The target is a low molecular weight phosphatase family protein from Aeromicrobium.

Target sequence: MSHRILVVCTANVCRSPVIEAMLVQRLDGARHAVGSAGVRAPAGHPIDPDSAEQLRVRGLQVPAHAARQLTSDLVAEADLVLTATRAHRSDVLDLDPRALRRTFTALEFAGLVEGIEADGFAALVAQAAAARSTGPSDVDLVDPIGRSVQVHAEVAARIESAVTTIVAALGRVDS

Starting binder: NENGYDYTEEDVEFIIEMFYLLDSGEEEEISDEEYKRLKSLLKNGSPESVDEVIELFAEEVSKQ

Predicted complex (target, then binder):
């Protein structure tokens, strides 16, 4: 059974495509289907060139990406929603409040799951939701669009650290 | 207003009740007006207020 992970930011050209690309390239694609969307996406646009460069310098493939608008159907179909910021988390909940227990910022989720051992994907997500009060306080990713290479690199490094933790946690519960 | 609206105690209590109904599958108990209010609060709430109510609900559920 494949678990659907949806990654959300504003435009779906910087933060969410980088998170998606790192997850796709490190997770078992037979077990996880990763996609992304934006709250206000310029539909069809490719990944931002500076964000793409951050993937390349890390030895990762740059995906053939086309930005797309976040919809309630995408949220409903996802087993886990990871957002770039708390504001995006609120936007997802505004769109579908039923997603509460499966929607986190990426940084929040990474911090919550680091110490969790669970019997499978659904249990991991449920335990993360139950443990929210124990999570980290610095959970928003800066929007790097139009910013310096250094800002892009710092954002990508934070994403890479979070993805490493998430992939390890998902690997522990894959069965 | 980018910083958003800070929830009153009444707002927090309302959102918690709505989350309980949604989590328990009792959506039929939620009126159209209540749904509209819930979505408005989630959209307009400050990040800190939204974060607090999400954490409070998580604590409530974890004690069951």
């Amino acid at each position: 059974m494949s678990h659907r992970i949806l990654v959300v930011c504003t435009a779906n050209v910087c933060r969410s495509p980088v998170i998606e690309a790192m997850l796709v390239q490190r997770l078992d694609g037979a077990r996880h289907a990763v996609g992304s969307a934006g709250v206000r996406a310029p539909a069809g646009h490719p990944i931002d060139p500076d964000s793409a460069e951050q993937l390349r310098v890390r030895g990762l493939q740059v995906p053939a990406h086309a930005a797309r608008q976040l919809t309630s159907d995408l949220v409903a179909e996802a087993d886990l929603v990871l957002t770039a910021t708390r504001a995006h988390r609120s936007d997802v909940l505004d769109l579908d409040p039923r997603a509460l227990r499966r929607t986190f910022t990426a940084l929040e989720f990474a911090g919550l799951v680091e110490g969790i051992e669970a019997d499978g994907f659904a249990a991991l997500v449920a335990q993360a939701a139950a443990a929210r009060s124990t999570g980290p306080s610095d959970v928003d990713l800066v929007d790097p669009i139009g910013r310096s290479v250094q800002v892009h690199a710092e954002v990508a490094a934070r994403i890479e650290s979070a993805v490493t933790t998430i992939v390890a946690a998902l690997g522990r519960v894959d069965s | 207003n980018e910083n958003g609206y800070d929830y009153t105690e009444e707002d927090v209590e309302f959102i918690i009740e709505m989350f309980y109904l949604l989590d328990s599958g009792e959506e039929e108990e939620i009126s159209d007006e209540e749904y509209k209010r819930l979505k408005s609060l989630l959209k307009n709430g400050s990040p800190e207020s939204v974060d607090e109510v999400i954490e409070l609900f998580a604590e409530e559920v974890s004690k069951q």

All structures and binding outcomes here are computed predictions, with no experiment behind them.

Trial 1. Does changing the binder's glutamate 27 to aspartate damage the interface?

Prediction: No, binding likely holds. In a binder loop, Glu27 rests against the target's Arg98, while the shorter aspartate forms a salt bridge with it. The exchange brings no clear advantage, so the starting binder remains the template, the best design so far, on which each trial is made.

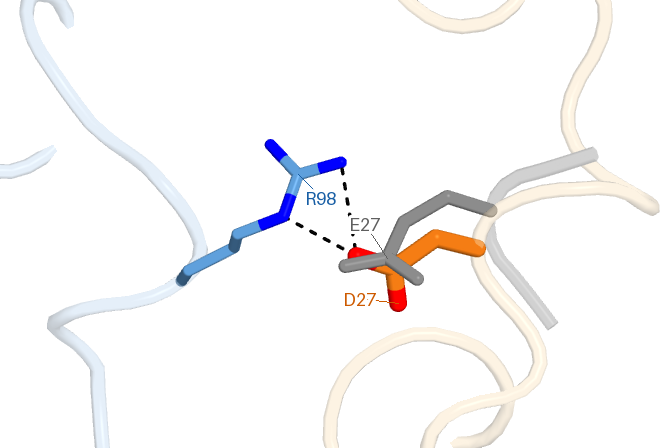
Glutamate 27 to aspartate beside Arg98, with the old side chain gray, the new one orange and the target residue blue. Dashes in these pictures mark polar contacts in a single prediction; only those that persist from model to model count as bonds in the text.

Trial 2. If we change proline 47 to threonine, do we lose predicted affinity?

Prediction: No, we gain a great deal. Both residues touch the target's Arg86 from binder helix 3, and the binder's Lys39 now reaches target Pro97. Relief from proline's rigid backbone may let the helix settle better. Thr47 joins the template.

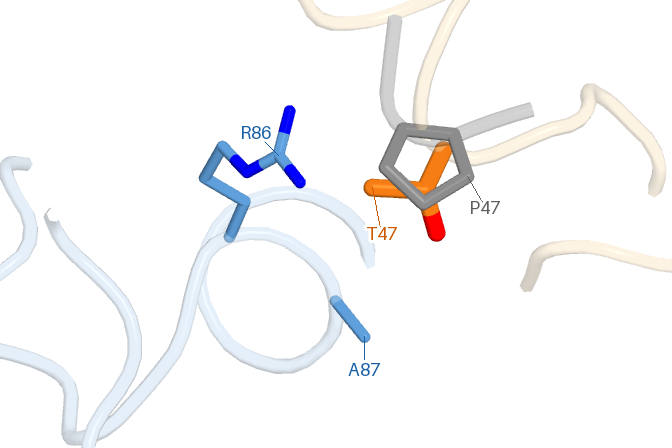
Proline 47 to threonine, with target Arg86 and Ala87.

Trial 3. On this new template, is the glutamate 27 to aspartate variant a stronger binder?

Prediction: No, it is modelled as weaker. Here Glu27 already both lies against target Arg98 and pairs with its charge. Aspartate keeps only the salt bridge, and binder Lys39 loses target Pro97. A previously neutral mutation apparently has nothing left to offer.

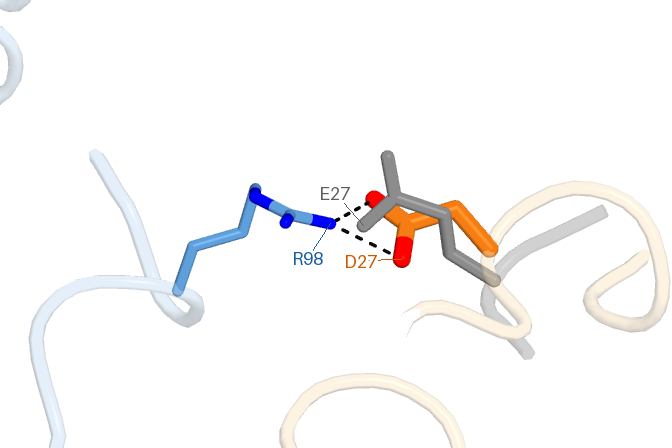
Glutamate 27 to aspartate, with target Arg98.

Trial 4. Do threonine 47 to lysine and isoleucine 54 to glutamate together damage the interface?

Prediction: Yes, binding likely suffers badly. In helix 3, Lys47 puts a positive charge near the target's positive Arg86. Glu54 trades isoleucine's packing against target Arg89, Leu93, Leu100 and Arg132 for a salt bridge to Arg89, while binder Asp51 loses its bridges to Arg86 and Arg89. Either mutation could be responsible.

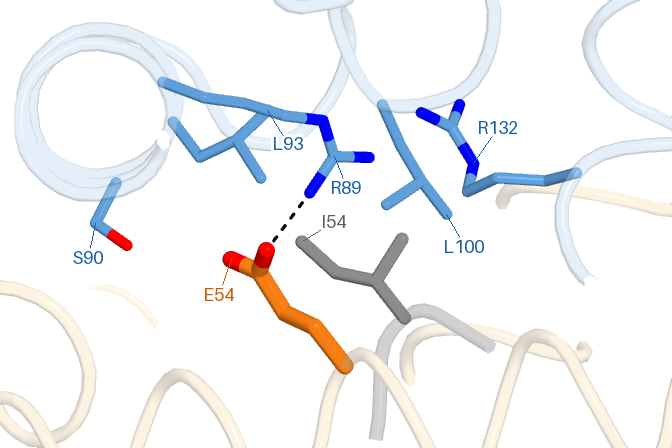
Isoleucine 54 to glutamate among target Arg89, Ser90, Leu93, Leu100 and Arg132.

Trial 5. If we change leucine 42 to histidine, do we lose affinity?

Prediction: Yes, expected affinity falls sharply. From helix 2, Leu42 covers the target's Leu93, Asp94 and Pro97. With histidine, the binder cannot be placed reliably on the target. A polar ring probably suits this largely nonpolar patch poorly.

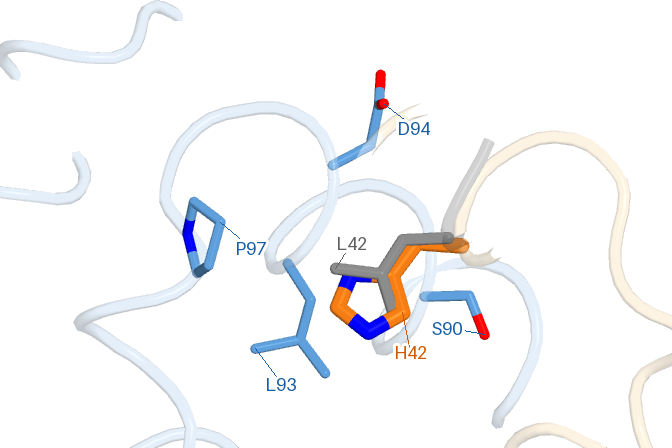
Leucine 42 to histidine, with target Ser90, Leu93, Asp94 and Pro97.

Trial 6. Does combining lysine 43 to asparagine with alanine 58 to phenylalanine make a stronger binder?

Prediction: No, it is modelled as far weaker. Asn43, in helix 2, keeps contact with target Asp94 and adds a backbone hydrogen bond. In helix 3, Ala58 only grazes target Ala129, Ala130 and Arg132, whereas phenylalanine presses on Leu100 and Arg132. Binder Leu42, Thr47 and Ile54 lose target Leu93, Arg86 and Arg89, respectively, though other contacts appear. The ring may shift the binder, but its effect is not isolated.

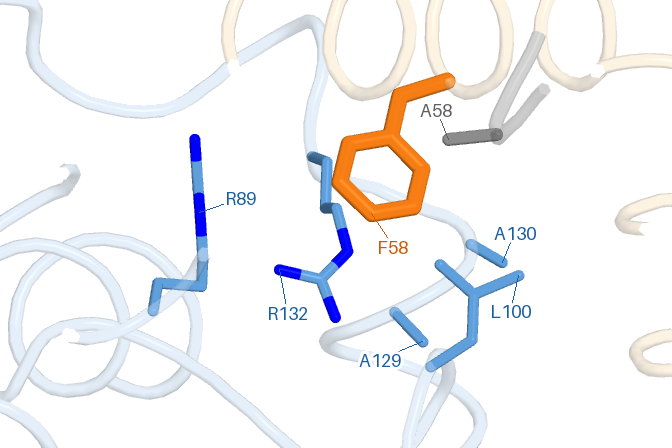
Alanine 58 to phenylalanine, with target Arg89, Leu100, Ala129, Ala130 and Arg132.

Trial 7. Is the interface harmed by leucine 38 to tyrosine plus phenylalanine 57 to tryptophan?

Prediction: Yes, binding likely suffers greatly. Position 38 in helix 2 still meets target Pro97, and position 57 in helix 3 still meets target Leu100. Both side chains grow, so crowding is possible, but the contacts do not explain the loss.

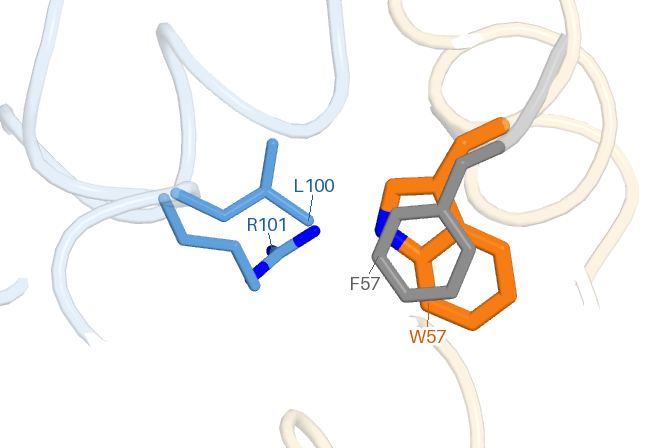
Phenylalanine 57 to tryptophan beside target Leu100 and Arg101.

Trial 8. If we change leucine 42 to phenylalanine, do we lose affinity?

Prediction: No, computed affinity rises. Phenylalanine covers the same target residues, Leu93, Asp94 and Pro97, although binder Ile54 loses touch with Leu93. The larger nonpolar ring may fill this patch more fully. Phe42 is carried forward.

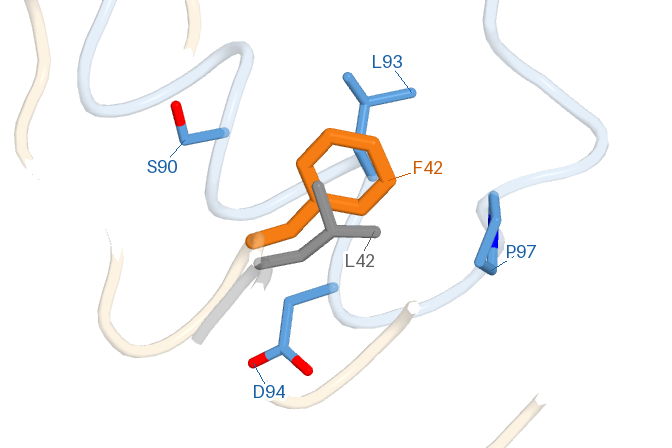
Leucine 42 to phenylalanine, with target Ser90, Leu93, Asp94 and Pro97.

Trial 9. Is the phenylalanine 42 to asparagine variant a stronger binder?

Prediction: No, it is expected to be much weaker. The small, polar asparagine merely brushes the patch that the ring covers. Binder Ile54 regains target Leu93, but binder Lys39 loses target Pro97. Together with the histidine result, this suggests that position 42 needs hydrophobic bulk.

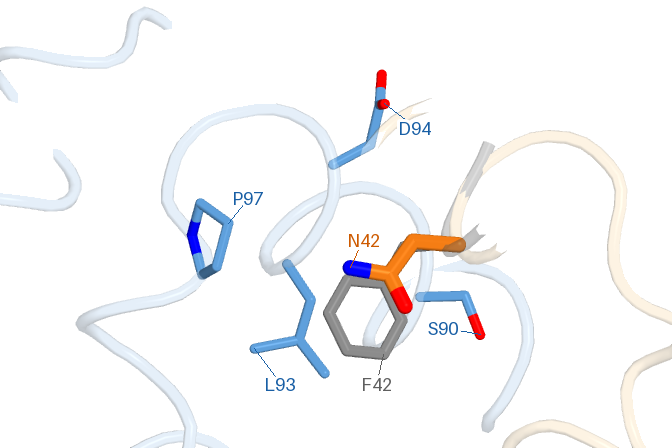
Phenylalanine 42 to asparagine, with target Ser90, Leu93, Asp94 and Pro97.

Trial 10. Does glutamate 59 to lysine damage the interface?

Prediction: No, binding likely holds. Either side chain touches target Ser133 from helix 3. Serine is uncharged, which may be why reversing the charge matters little. The template keeps Glu59.

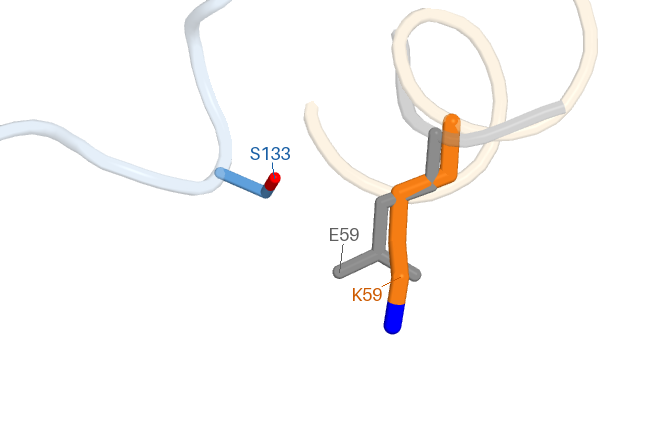
Glutamate 59 to lysine beside target Ser133.

Trial 11. If we change aspartate 23 to glutamine and alanine 58 to glutamine, do we lose affinity?

Prediction: Yes, predicted affinity drops steeply. In helix 1, the neutral Gln23 still touches target Arg101 but loses the salt bridge. Gln58 hydrogen bonds to that arginine, keeps target Arg132 and meets Ala129 in place of Ala130. The lost charge, the added bulk at 58, or both may outweigh the new bond.

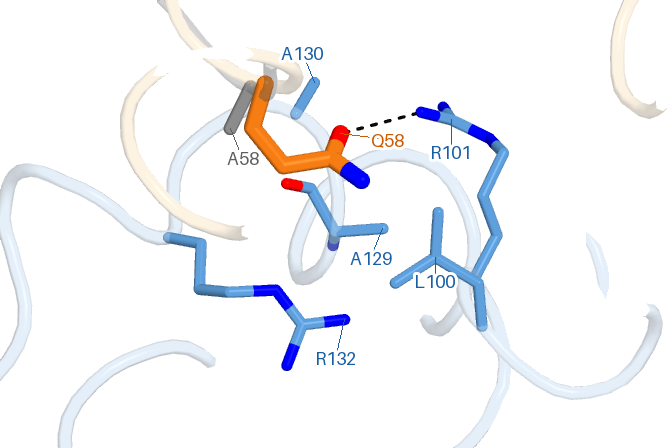
Alanine 58 to glutamine, with target Leu100, Arg101, Ala129, Ala130 and Arg132.

Trial 12. Is the aspartate 23 to glutamate variant a stronger binder?

Prediction: No, it is expected to bind about as well. Glutamate preserves both the packing and the salt bridge with target Arg101, suggesting that extra length is tolerated when the charge stays. The template keeps Asp23.

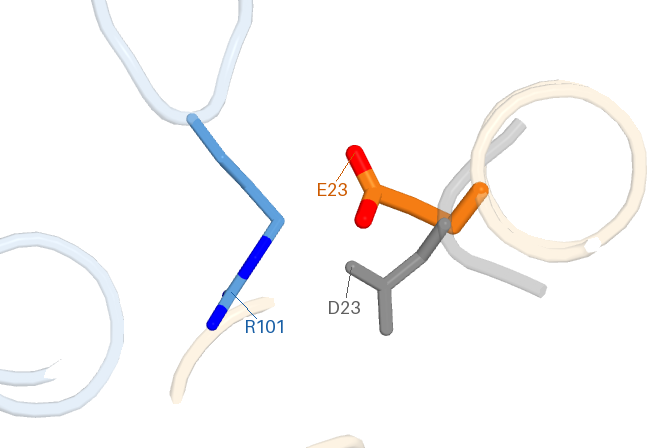
Aspartate 23 to glutamate beside target Arg101.

Trial 13. Would alanine 58 to tryptophan damage the interface?

Prediction: Yes, binding likely suffers severely. Alanine sits against target Ala130 and Arg132, while tryptophan spreads over Leu100, Arg101, Ala129 and Arg132. Binder Lys39 loses its hydrogen bond to the backbone of target Asp94, and binder Ile54 loses target Arg89. The large ring probably acts as a wedge, disturbing contacts elsewhere.

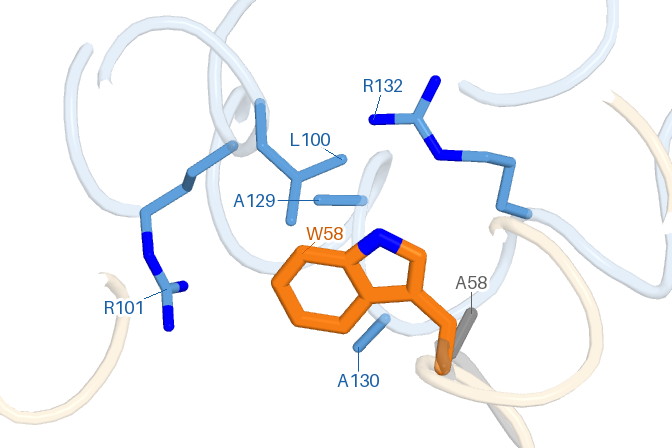
Alanine 58 to tryptophan, with target Leu100, Arg101, Ala129, Ala130 and Arg132.

Trial 14. If we change isoleucine 54 to alanine and glutamate 59 to tyrosine, do we lose affinity?

Prediction: Yes, computed affinity falls. Ile54 nestles against target Arg89, Leu100 and Arg132, but alanine scarcely reaches Leu100 and Arg132. Tyr59 gives up target Ser133 without finding a lasting partner. Binder Phe57 gains target Arg101, while binder Ala58 loses Arg132. Thinner packing along helix 3 is a plausible cause, and either mutation may contribute.

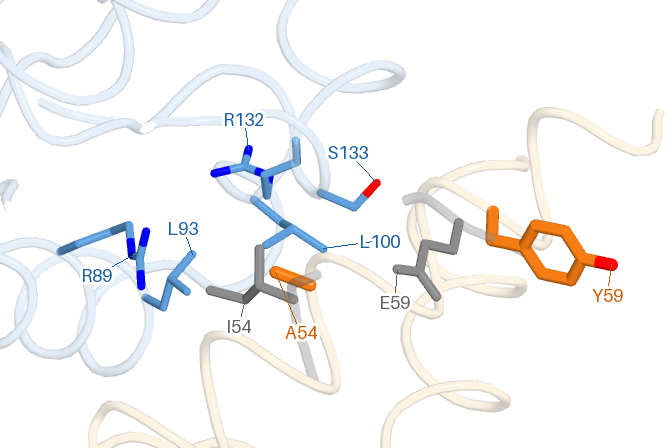
Isoleucine 54 to alanine and glutamate 59 to tyrosine, with target Arg89, Leu93, Leu100, Arg132 and Ser133.

Trial 15. Is the isoleucine 54 to tyrosine variant a stronger binder?

Prediction: No, it is modelled as far weaker. Tyrosine keeps isoleucine's partners and adds target Leu93, so the contacts alone do not explain the result. Its long, flat ring and hydroxyl may fit poorly in a space suited to a compact hydrocarbon.

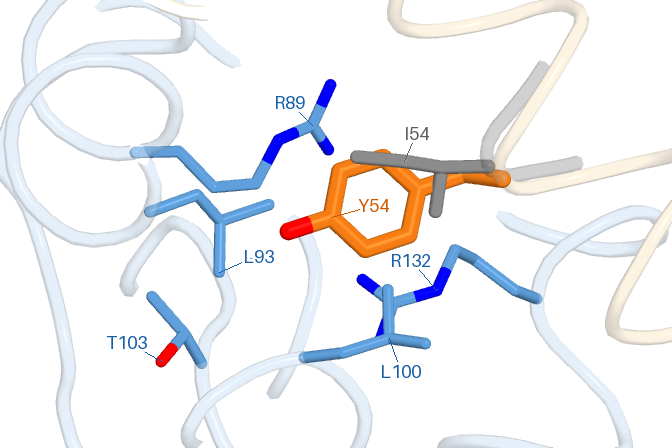
Isoleucine 54 to tyrosine among target Arg89, Leu93, Leu100, Thr103 and Arg132.

Trial 16. Does threonine 47 to tryptophan harm the interface?

Prediction: Yes, binding likely suffers heavily. Tryptophan keeps target Arg86 and adds Ala87, while binder Val50 and Ile54 gain target Ser90 and Leu93, respectively. These gains do not account for the loss, though the ring may be too bulky for this end of helix 3.

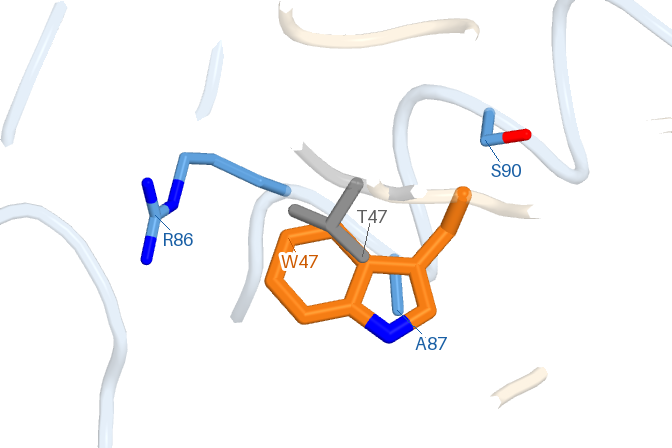
Threonine 47 to tryptophan, with target Arg86, Ala87 and Ser90.

Trial 17. If we change isoleucine 54 to threonine, do we lose affinity?

Prediction: Yes, expected affinity falls a long way. Threonine holds on to target Leu100 but loses Arg89 and Arg132. It branches like isoleucine yet is shorter and polar, so it probably offers too little nonpolar surface to span the site.

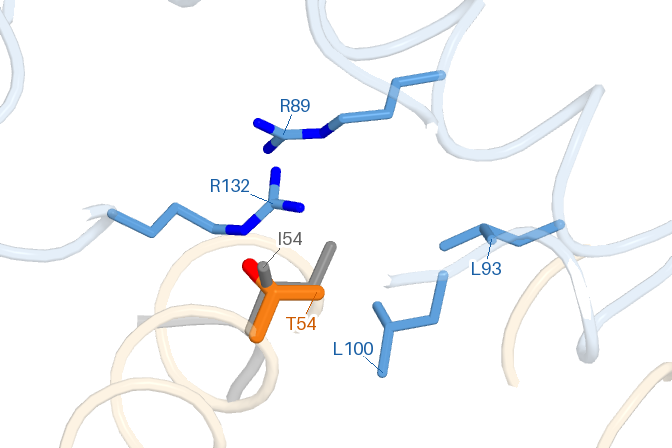
Isoleucine 54 to threonine among target Arg89, Leu93, Leu100 and Arg132.

Trial 18. Does combining lysine 43 to arginine with glutamate 55 to isoleucine make a stronger binder?

Prediction: Yes, it is modelled as stronger. Arg43 keeps lysine's contact with target Asp94 and adds a salt bridge, a pairing that suits arginine's broad charged group. In helix 3, Ile55 retains target Ser133 but lets go of Arg132. The bridge may explain the gain, though neither mutation is tested alone. Both enter the template.

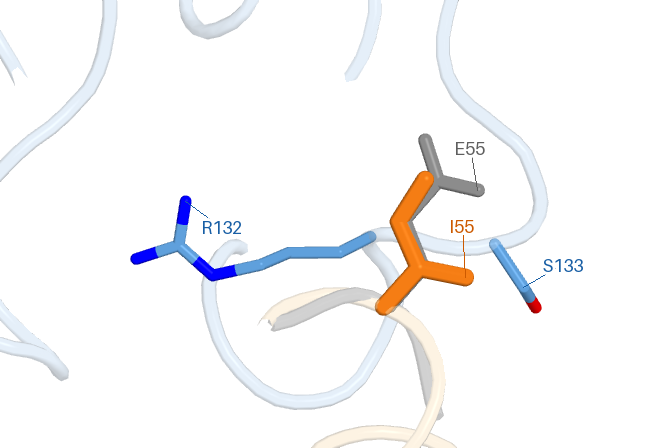
Glutamate 55 to isoleucine beside target Arg132 and Ser133.

Trial 19. Does changing threonine 47 back to proline damage the interface?

Prediction: Yes, binding likely suffers. Threonine rests against target Arg86, which proline now hardly reaches. This agrees with trial 2 and with the idea that proline constrains this end of the helix. Thr47 stays.

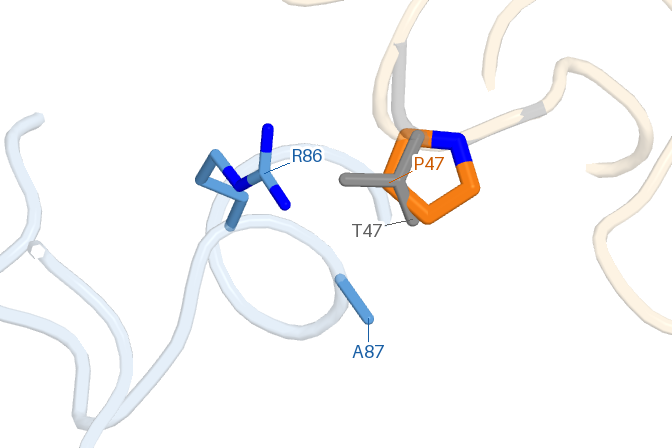
Threonine 47 to proline, with target Arg86 and Ala87.

The best design is the template from trial 18, carrying leucine 42 to phenylalanine, lysine 43 to arginine, proline 47 to threonine and glutamate 55 to isoleucine. Its interface is confidently modelled, and it is predicted to bind far better than the starting binder.

Final binder: NENGYDYTEEDVEFIIEMFYLLDSGEEEEISDEEYKRLKSLFRNGSTESVDEVIILFAEEVSKQ

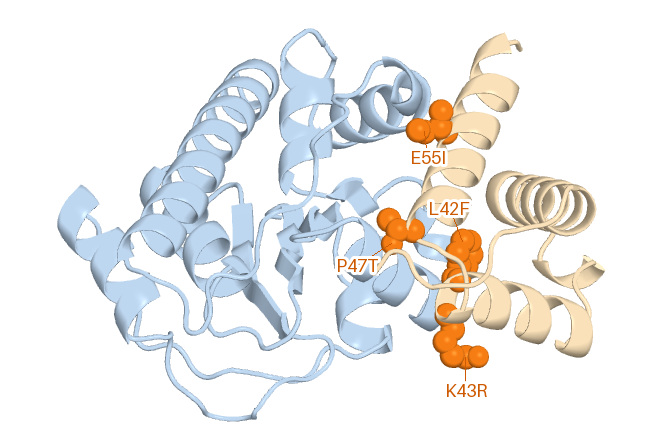
The final complex, with the target pale blue, the binder pale orange and side chains that differ from the start as orange spheres.

The predictions favor a closely fitted nonpolar core over the target's Leu93, Pro97 and Leu100. On the binder, that means phenylalanine at 42, ahead of leucine, and isoleucine at 54, where every variant tried fares worse. Binder Leu22, Tyr35 and Leu38 cover target Pro97, and binder Phe19 and Phe57 cover target Leu100. Position 58 appears to need something as small as alanine, and position 47 prefers threonine to proline or tryptophan.

Around this core, the predictions favor complementary charges. The binder's Asp23, or a glutamate there, pairs with target Arg101, its Glu27 with target Arg98, its Glu48 with target Arg86, and its Asp51 with target Arg86 and Arg89. Binder Arg43 bridges to target Asp94, whose backbone accepts a hydrogen bond from binder Lys39. Near target Ser133, binder position 55 accommodates isoleucine and position 59 takes either charge.

They argue against polar residues at binder positions 42 and 54 and bulky ones at 47 and 58, even when these add contacts. Less certainly, because the evidence comes from paired mutations, they also discourage a positive charge at 47, a neutral residue at 23, and larger side chains at 38 and 57.